The starting design is a 117-residue nanobody modelled against a DUF4142 domain-containing protein from Rhizobium meliloti.

Target: MDEKHAAELEKLRNAQGEQFDAAYVQAQLAAHQEALKLLQTYAQGGDSEPLKAHAAKTAPVVQGHLEHAQKLSGG

Starting binder: QVQLQESGGGLVEAGGSLRLSCLGSGLVSSIVVMGWFRQAPGKEREFVASIIIITGSTNYADSVKGRFTISRDNAKNTVYLQMSSLKPEDTAVYYCAGALDSGRTVWGQGTQVTVSS

Co-folded model of the target and the binder:
Amino acid sequence: MDEKHAAELEKLRNAQGEQFDAAYVQAQLAAHQEALKLLQTYAQGGDSEPLKAHAAKTAPVVQGHLEHAQKLSGG
Amino acid sequence: QVQLQESGGGLVEAGGSLRLSCLGSGLVSSIVVMGWFRQAPGKEREFVASIIIITGSTNYADSVKGRFTISRDNAKNTVYLQMSSLKPEDTAVYYCAGALDSGRTVWGQGTQVTVSS
Repeated sequence: MDEKHAAELEKLRNAQGEQFDAAYVQAQLAAHQEALKLLQTYAQGGDSEPLKAHAAKTAPVVQGHLEHAQKLSGG
Repeated sequence: QVQLQESGGGLVEAGGSLRLSCLGSGLVSSIVVMGWFRQAPGKEREFVASIIIITGSTNYADSVKGRFTISRDNAKNTVYLQMSSLKPEDTAVYYCAGALDSGRTVWGQGTQVTVSS
């Protein structure tokens, strides 16, 4: 999940006086969960060392963004 | 089932600029990292730059930092390499690479960049 996507989810959760679209939020969370899984898979078994290293460096960042977005949606 | 096609290579004078494009087709949603590599005659292929598709996070080889920029346009399934302040040592065939969720890497056929002094 990049910073733009995390910020967009947060804005949807914080909208006052408008009904946010829960289905859209859940779809965005699911897409980011799937993307994290794919990054972790390539980080573990990828066949290009520079790309593998980049995926491995980024996967924890995506996990943190996803956990933050999940707290906002559950809270 | 994923194909990558590079374009934008050519002849340019030292100090000049070029933008390379890498168009993905097929099951592009399986690509998690895109990268550029290059190979000069008689040398091993070397890493140039990479971008994480979902975050936009970038990495660069030390030799190109500050001169090259990798970027993406997800709506067009395209990744770019903007090359500036080009040097003769940047002369190479440039390859686009896509890291797949299977752990394999798919490669384009390459585009020649020639920097004349």

Numbering is sequential along each chain, not an antibody scheme. The binder's three variable loops, CDR1 to CDR3, sit against target helices and a connecting loop. CDR1 meets target Leu38, Leu39 and Leu51, CDR2 gathers around target His54, and CDR3 hydrogen-bonds to target Tyr42 and Asp47. All structures and binding effects here are computed, and only experiments could confirm them.

## Trial 1: position 59

Problem: What follows from changing binder asparagine 59 to tyrosine in CDR2?

Solution: Predicted binding is weaker. Asn59 touches target His54 and hydrogen-bonds to Lys57, whereas tyrosine meets target Thr58 and Val61 in a shifted pose. Binder Val33, Phe47 and Ile52 lose hydrophobic contacts while others form, suggesting that the ring displaces the binder.

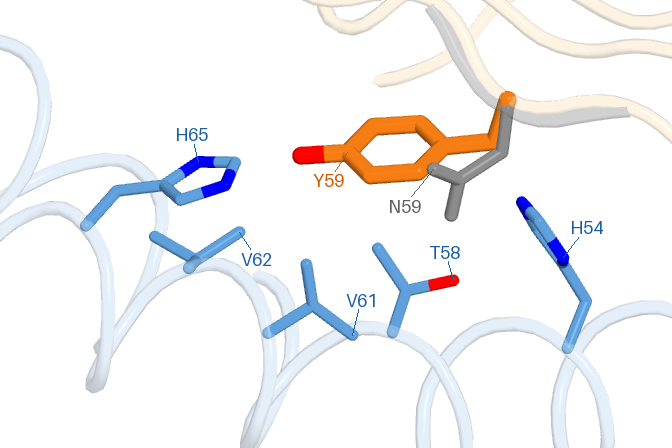
Asparagine 59 (gray) to tyrosine (orange), with the old binder overlaid on the new pose near target His54, Thr58 and Val61 (blue). These views use one predicted model apiece and draw its polar contacts as dashes; the text goes by what most predictions agree on, which may be fewer bonds.

## Trial 2: position 35

Problem: How does changing binder glycine 35 to leucine in CDR1 fare?

Solution: It ranks far lower. Glycine only grazes target Leu51, and leucine yields no reliable pose, perhaps for lack of room.

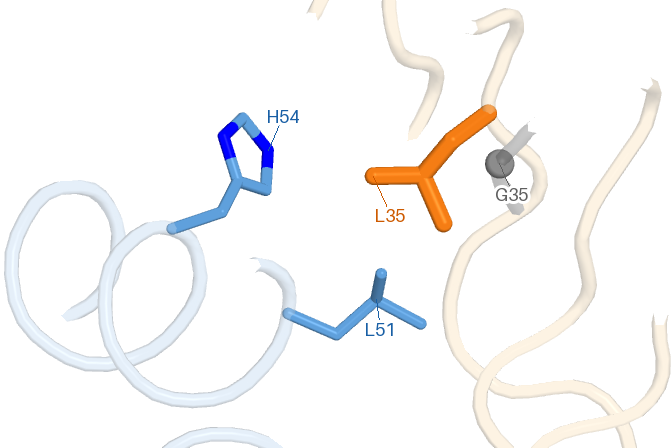
Glycine 35 to leucine, near target Leu51 and His54.

## Trial 3: position 50

Problem: What about binder serine 50 to leucine in CDR2?

Solution: Computed binding goes down sharply. Serine hydrogen-bonds to target His54. Leucine cannot, and also adds bulk, either of which might explain its uncertain placement.

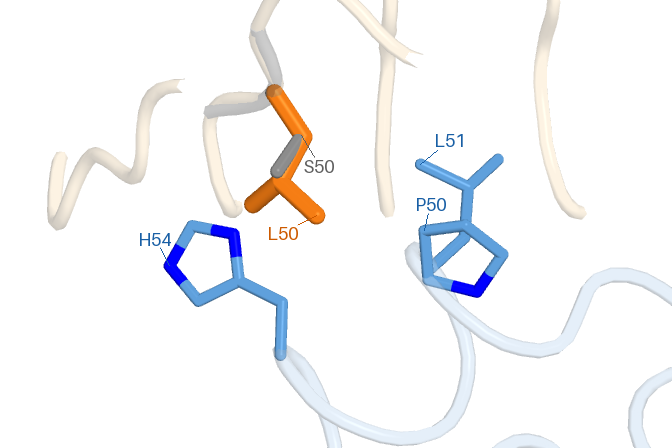
Serine 50 to leucine, overlaid on the earlier pose near target Pro50, Leu51 and His54.

## Trial 4: position 99

Problem: What does changing binder alanine 99 to lysine in CDR3 do?

Solution: It is expected to hurt. Alanine rests against target Tyr42. Lysine, in a different pose, meets target Phe20 and Tyr24 and forms a salt bridge with Asp21. The original site probably cannot accommodate a long, charged side chain.

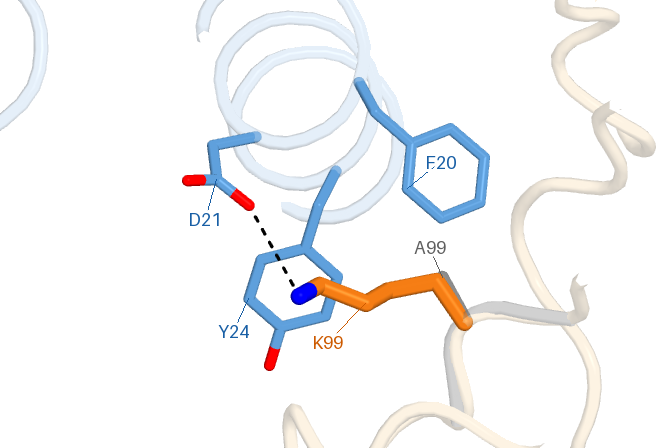
Alanine 99 to lysine, with the old binder overlaid on the new pose near target Phe20, Asp21 and Tyr24.

## Trial 5: positions 33, 103 and 104

Problem: What if binder valine 33 in CDR1, plus glycine 103 and arginine 104 in CDR3, all change to phenylalanine?

Solution: The predicted loss is large. In the current lead, Val33 touches target Leu51, Gly103 shares a backbone hydrogen bond with target Asp47, and Arg104 makes little contact. The variant has no dependable pose. Crowding is plausible, but no single ring can be blamed.

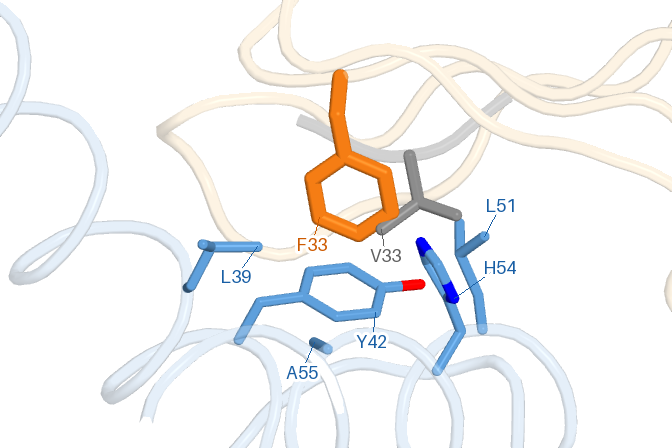
Valine 33 to phenylalanine, near target Leu51, His54 and Ala55.

## Trial 6: positions 33, 103 and 104

Problem: How about binder valine 33 to isoleucine, glycine 103 to alanine and arginine 104 to tyrosine?

Solution: The ranking hardly moves, so the starting design stays. Ile33 adds contact with target Ala55, Ala103 keeps the backbone bond and reaches target Gly45, and Tyr104 remains peripheral. Together they appear tolerated.

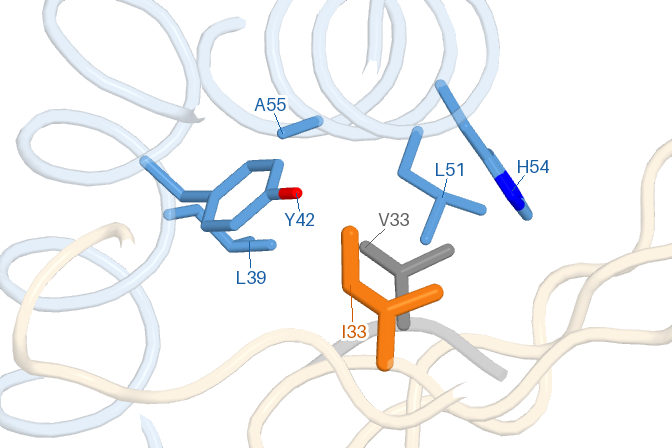
Valine 33 to isoleucine, near target Leu51 and Ala55.

## Trial 7: position 32

Problem: What comes of changing binder valine 32 to alanine in CDR1?

Solution: It ranks higher and becomes the current lead. Both side chains touch target Leu38 and Leu39, so the contacts leave the gain unexplained. A smaller group may fit more easily against the helix.

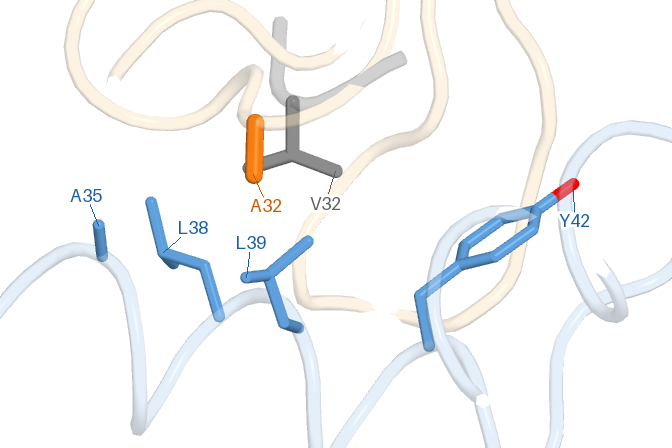
Valine 32 to alanine, near target Leu38 and Leu39.

## Trial 8: position 54

Problem: Does changing binder isoleucine 54 to histidine in CDR2 matter?

Solution: Predicted binding is about the same, and isoleucine stays. Histidine keeps contact with target His32 and Ala35 and hydrogen-bonds to His32, but loses Ala31, possibly an even trade.

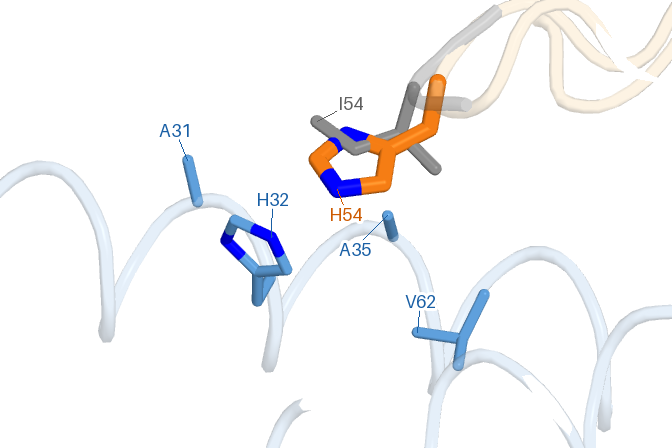
Isoleucine 54 to histidine, near target Ala31, His32 and Ala35.

## Trial 9: position 59

Problem: How does binder asparagine 59 to serine compare?

Solution: It ranks about level and is not kept. The shorter serine still touches target His54 but loses the hydrogen bond to target Lys57, suggesting that this bond contributes little.

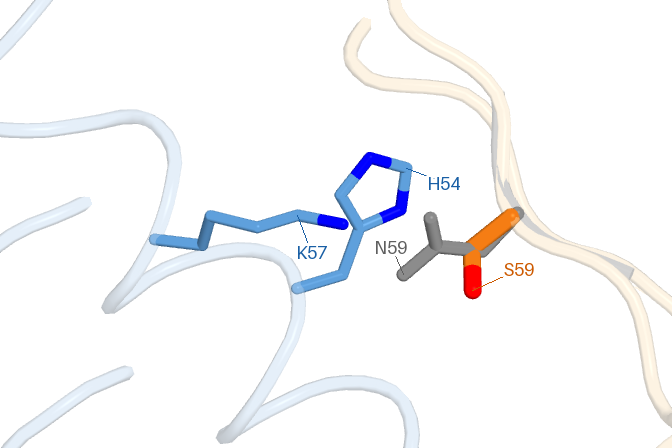
Asparagine 59 to serine, near target His54 and Lys57.

## Trial 10: positions 103 to 105

Problem: What follows from changing binder glycine 103 to serine, arginine 104 to glutamine and threonine 105 to isoleucine in CDR3?

Solution: Predicted binding is much weaker, with no trustworthy pose. Thr105 hydrogen-bonds to target Tyr42 and Asp47, and isoleucine lacks its hydroxyl. That is a plausible cause, though this trial does not isolate it.

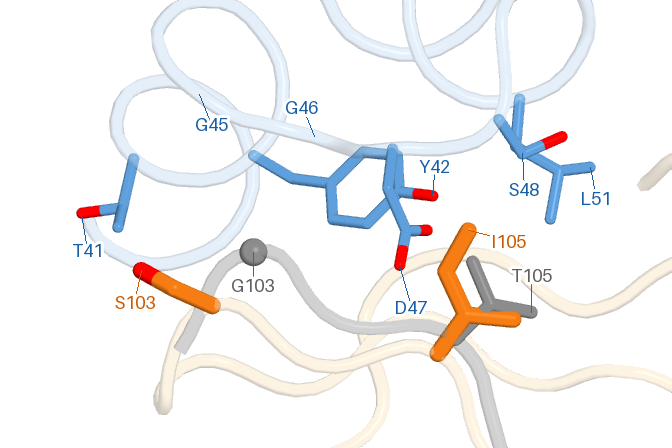
Threonine 105 to isoleucine and glycine 103 to serine, overlaid on the earlier pose near target Tyr42 and Asp47.

## Trial 11: position 33

Problem: What about binder valine 33 to tryptophan?

Solution: It ranks far lower. Valine nestles against target Leu51 and Ala55, while the variant cannot be placed reliably. Since the isoleucine variant is tolerated and the phenylalanine variant is not, a size limit seems likely.

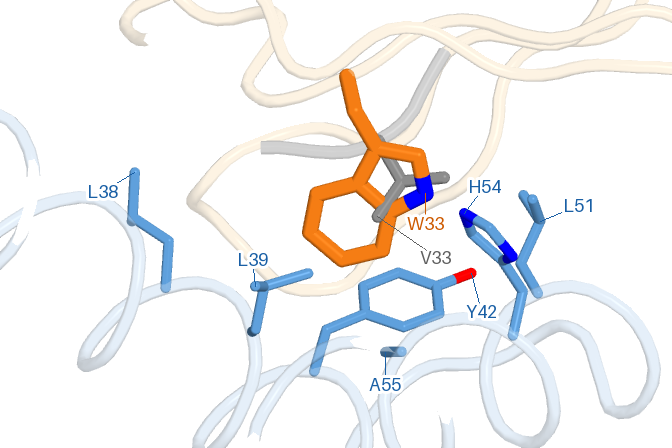
Valine 33 to tryptophan, near target Leu51, His54 and Ala55.

## Trial 12: position 99

Problem: How does changing binder alanine 99 to serine fare?

Solution: Computed binding goes up, and Ser99 joins Ala32 in the current lead. Serine still rests against target Tyr42, while binder Asp101 draws away from target Leu38. A small polar group may suit this spot, but no new contact explains the gain.

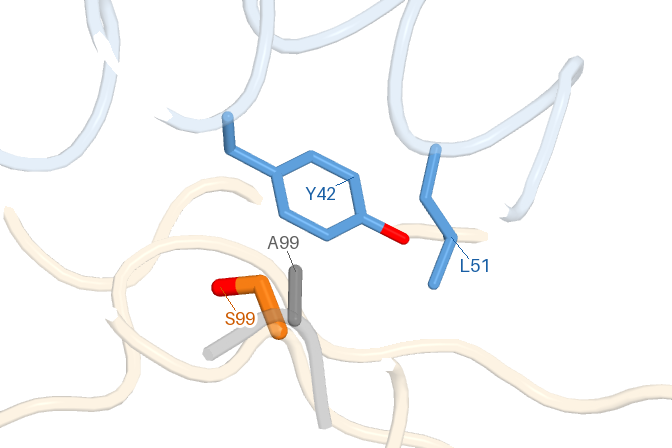
Alanine 99 to serine, near target Tyr42 and Leu51.

## Trial 13: position 54

Problem: With Ser99 in place, what does binder isoleucine 54 to histidine do?

Solution: Computed binding holds steady, and isoleucine remains. Both touch target Ala31 and Ala35. Histidine also reaches target His32 and Val62, without evident benefit.

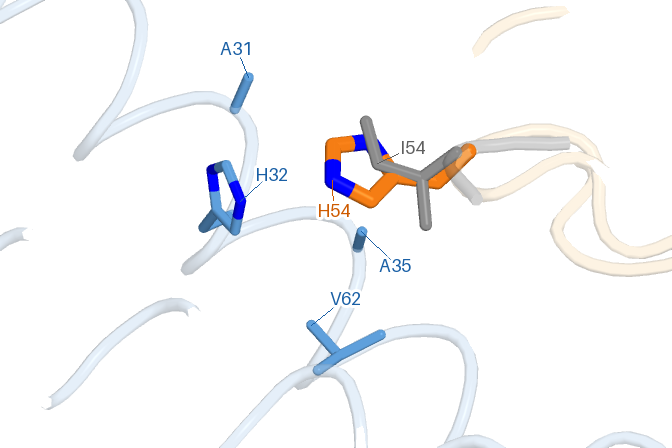
Isoleucine 54 to histidine, near target Ala31, His32, Ala35 and Val62.

## Trial 14: positions 52, 54 and 103

Problem: What results from combining binder isoleucine 52 to valine and isoleucine 54 to histidine in CDR2 with glycine 103 to histidine?

Solution: The variant ranks about the same and is set aside. Val52 preserves isoleucine's contacts with target Leu39, His54 and Thr58. Binder His54 again adds target His32 and Val62, while His103 keeps the backbone bond and touches target Gly45. Extra contacts need not bring a predicted gain.

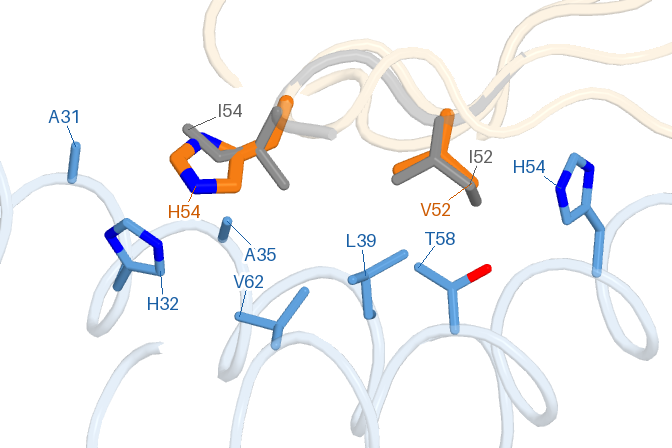
Isoleucine 54 to histidine and isoleucine 52 to valine, near target His32, Leu39 and Thr58.

## Trial 15: position 104

Problem: What does binder arginine 104 to tyrosine do alone?

Solution: It is expected neither to help nor to hurt, so arginine stays. Both residues merely brush target Tyr42 and Asp47, which probably explains the indifference.

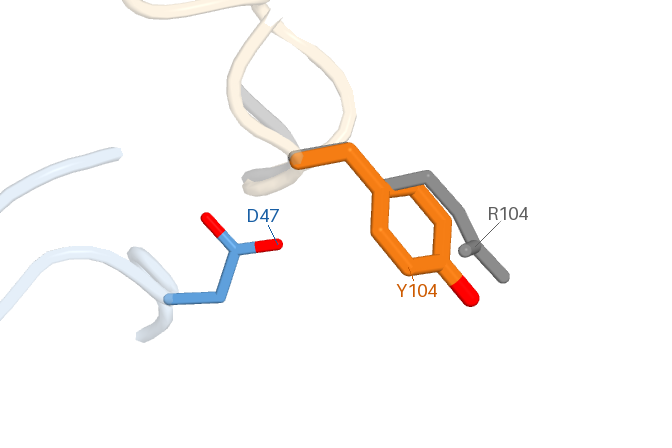
Arginine 104 to tyrosine, near target Asp47.

## Trial 16: positions 52, 101 and 103

Problem: How does binder isoleucine 52 to valine fare alongside aspartate 101 to proline and glycine 103 to histidine in CDR3?

Solution: Predicted binding is stronger, and all three are kept. Val52 retains its partners. Pro101 presses against target Leu38, which aspartate only skims. His103 keeps its bond to target Asp47, touches target Thr41, Gly45 and Gly46, and hydrogen-bonds to the Thr41 backbone. Comparison with trial 14 suggests a role for proline, which is rigid and suits a nonpolar neighbor, but it is never tested alone.

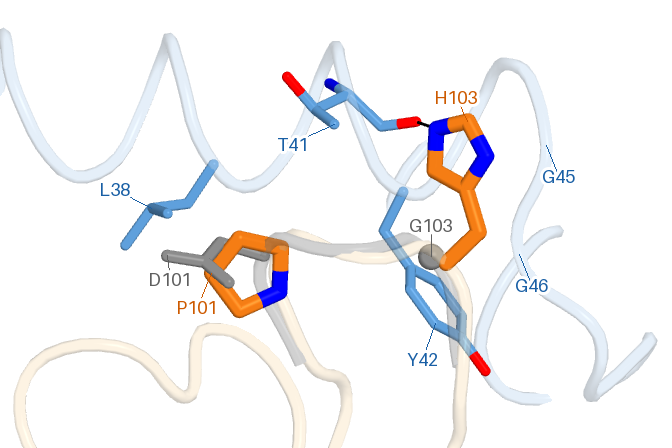
Glycine 103 to histidine and aspartate 101 to proline, near target Leu38, Thr41 and Gly45.

## What the predictions favor

The best design carries Ala32, Val52, Ser99, Pro101 and His103. It ranks far higher than the start, with a confidently predicted interface.

Final binder: QVQLQESGGGLVEAGGSLRLSCLGSGLVSSIAVMGWFRQAPGKEREFVASIVIITGSTNYADSVKGRFTISRDNAKNTVYLQMSSLKPEDTAVYYCAGSLPSHRTVWGQGTQVTVSS

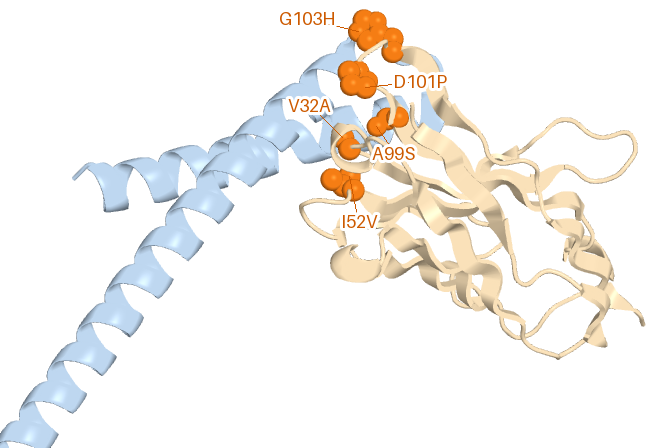
The final complex, with the target pale blue, the binder pale orange and changed side chains as orange spheres.

The predictions favor compact nonpolar residues at binder positions 32, 33, 52 and 101 against target Leu38, Leu39 and Leu51, with binder framework Phe37 and Phe47 covering target Pro50. Position 99 does best with a small serine beside target Tyr42.

Polar contacts appear worth preserving: binder Ser50 and Ser57 to target His54, Thr105 to target Tyr42 and Asp47, and the backbone at 103 to target Asp47. Binder positions 54, 103 and 104 allow some variety, although Arg104 ends in a salt bridge with target Asp47. The predictions argue against bulky or long side chains at binder positions 33, 35, 50, 59 and 99, and suggest caution about removing the hydroxyl at 105.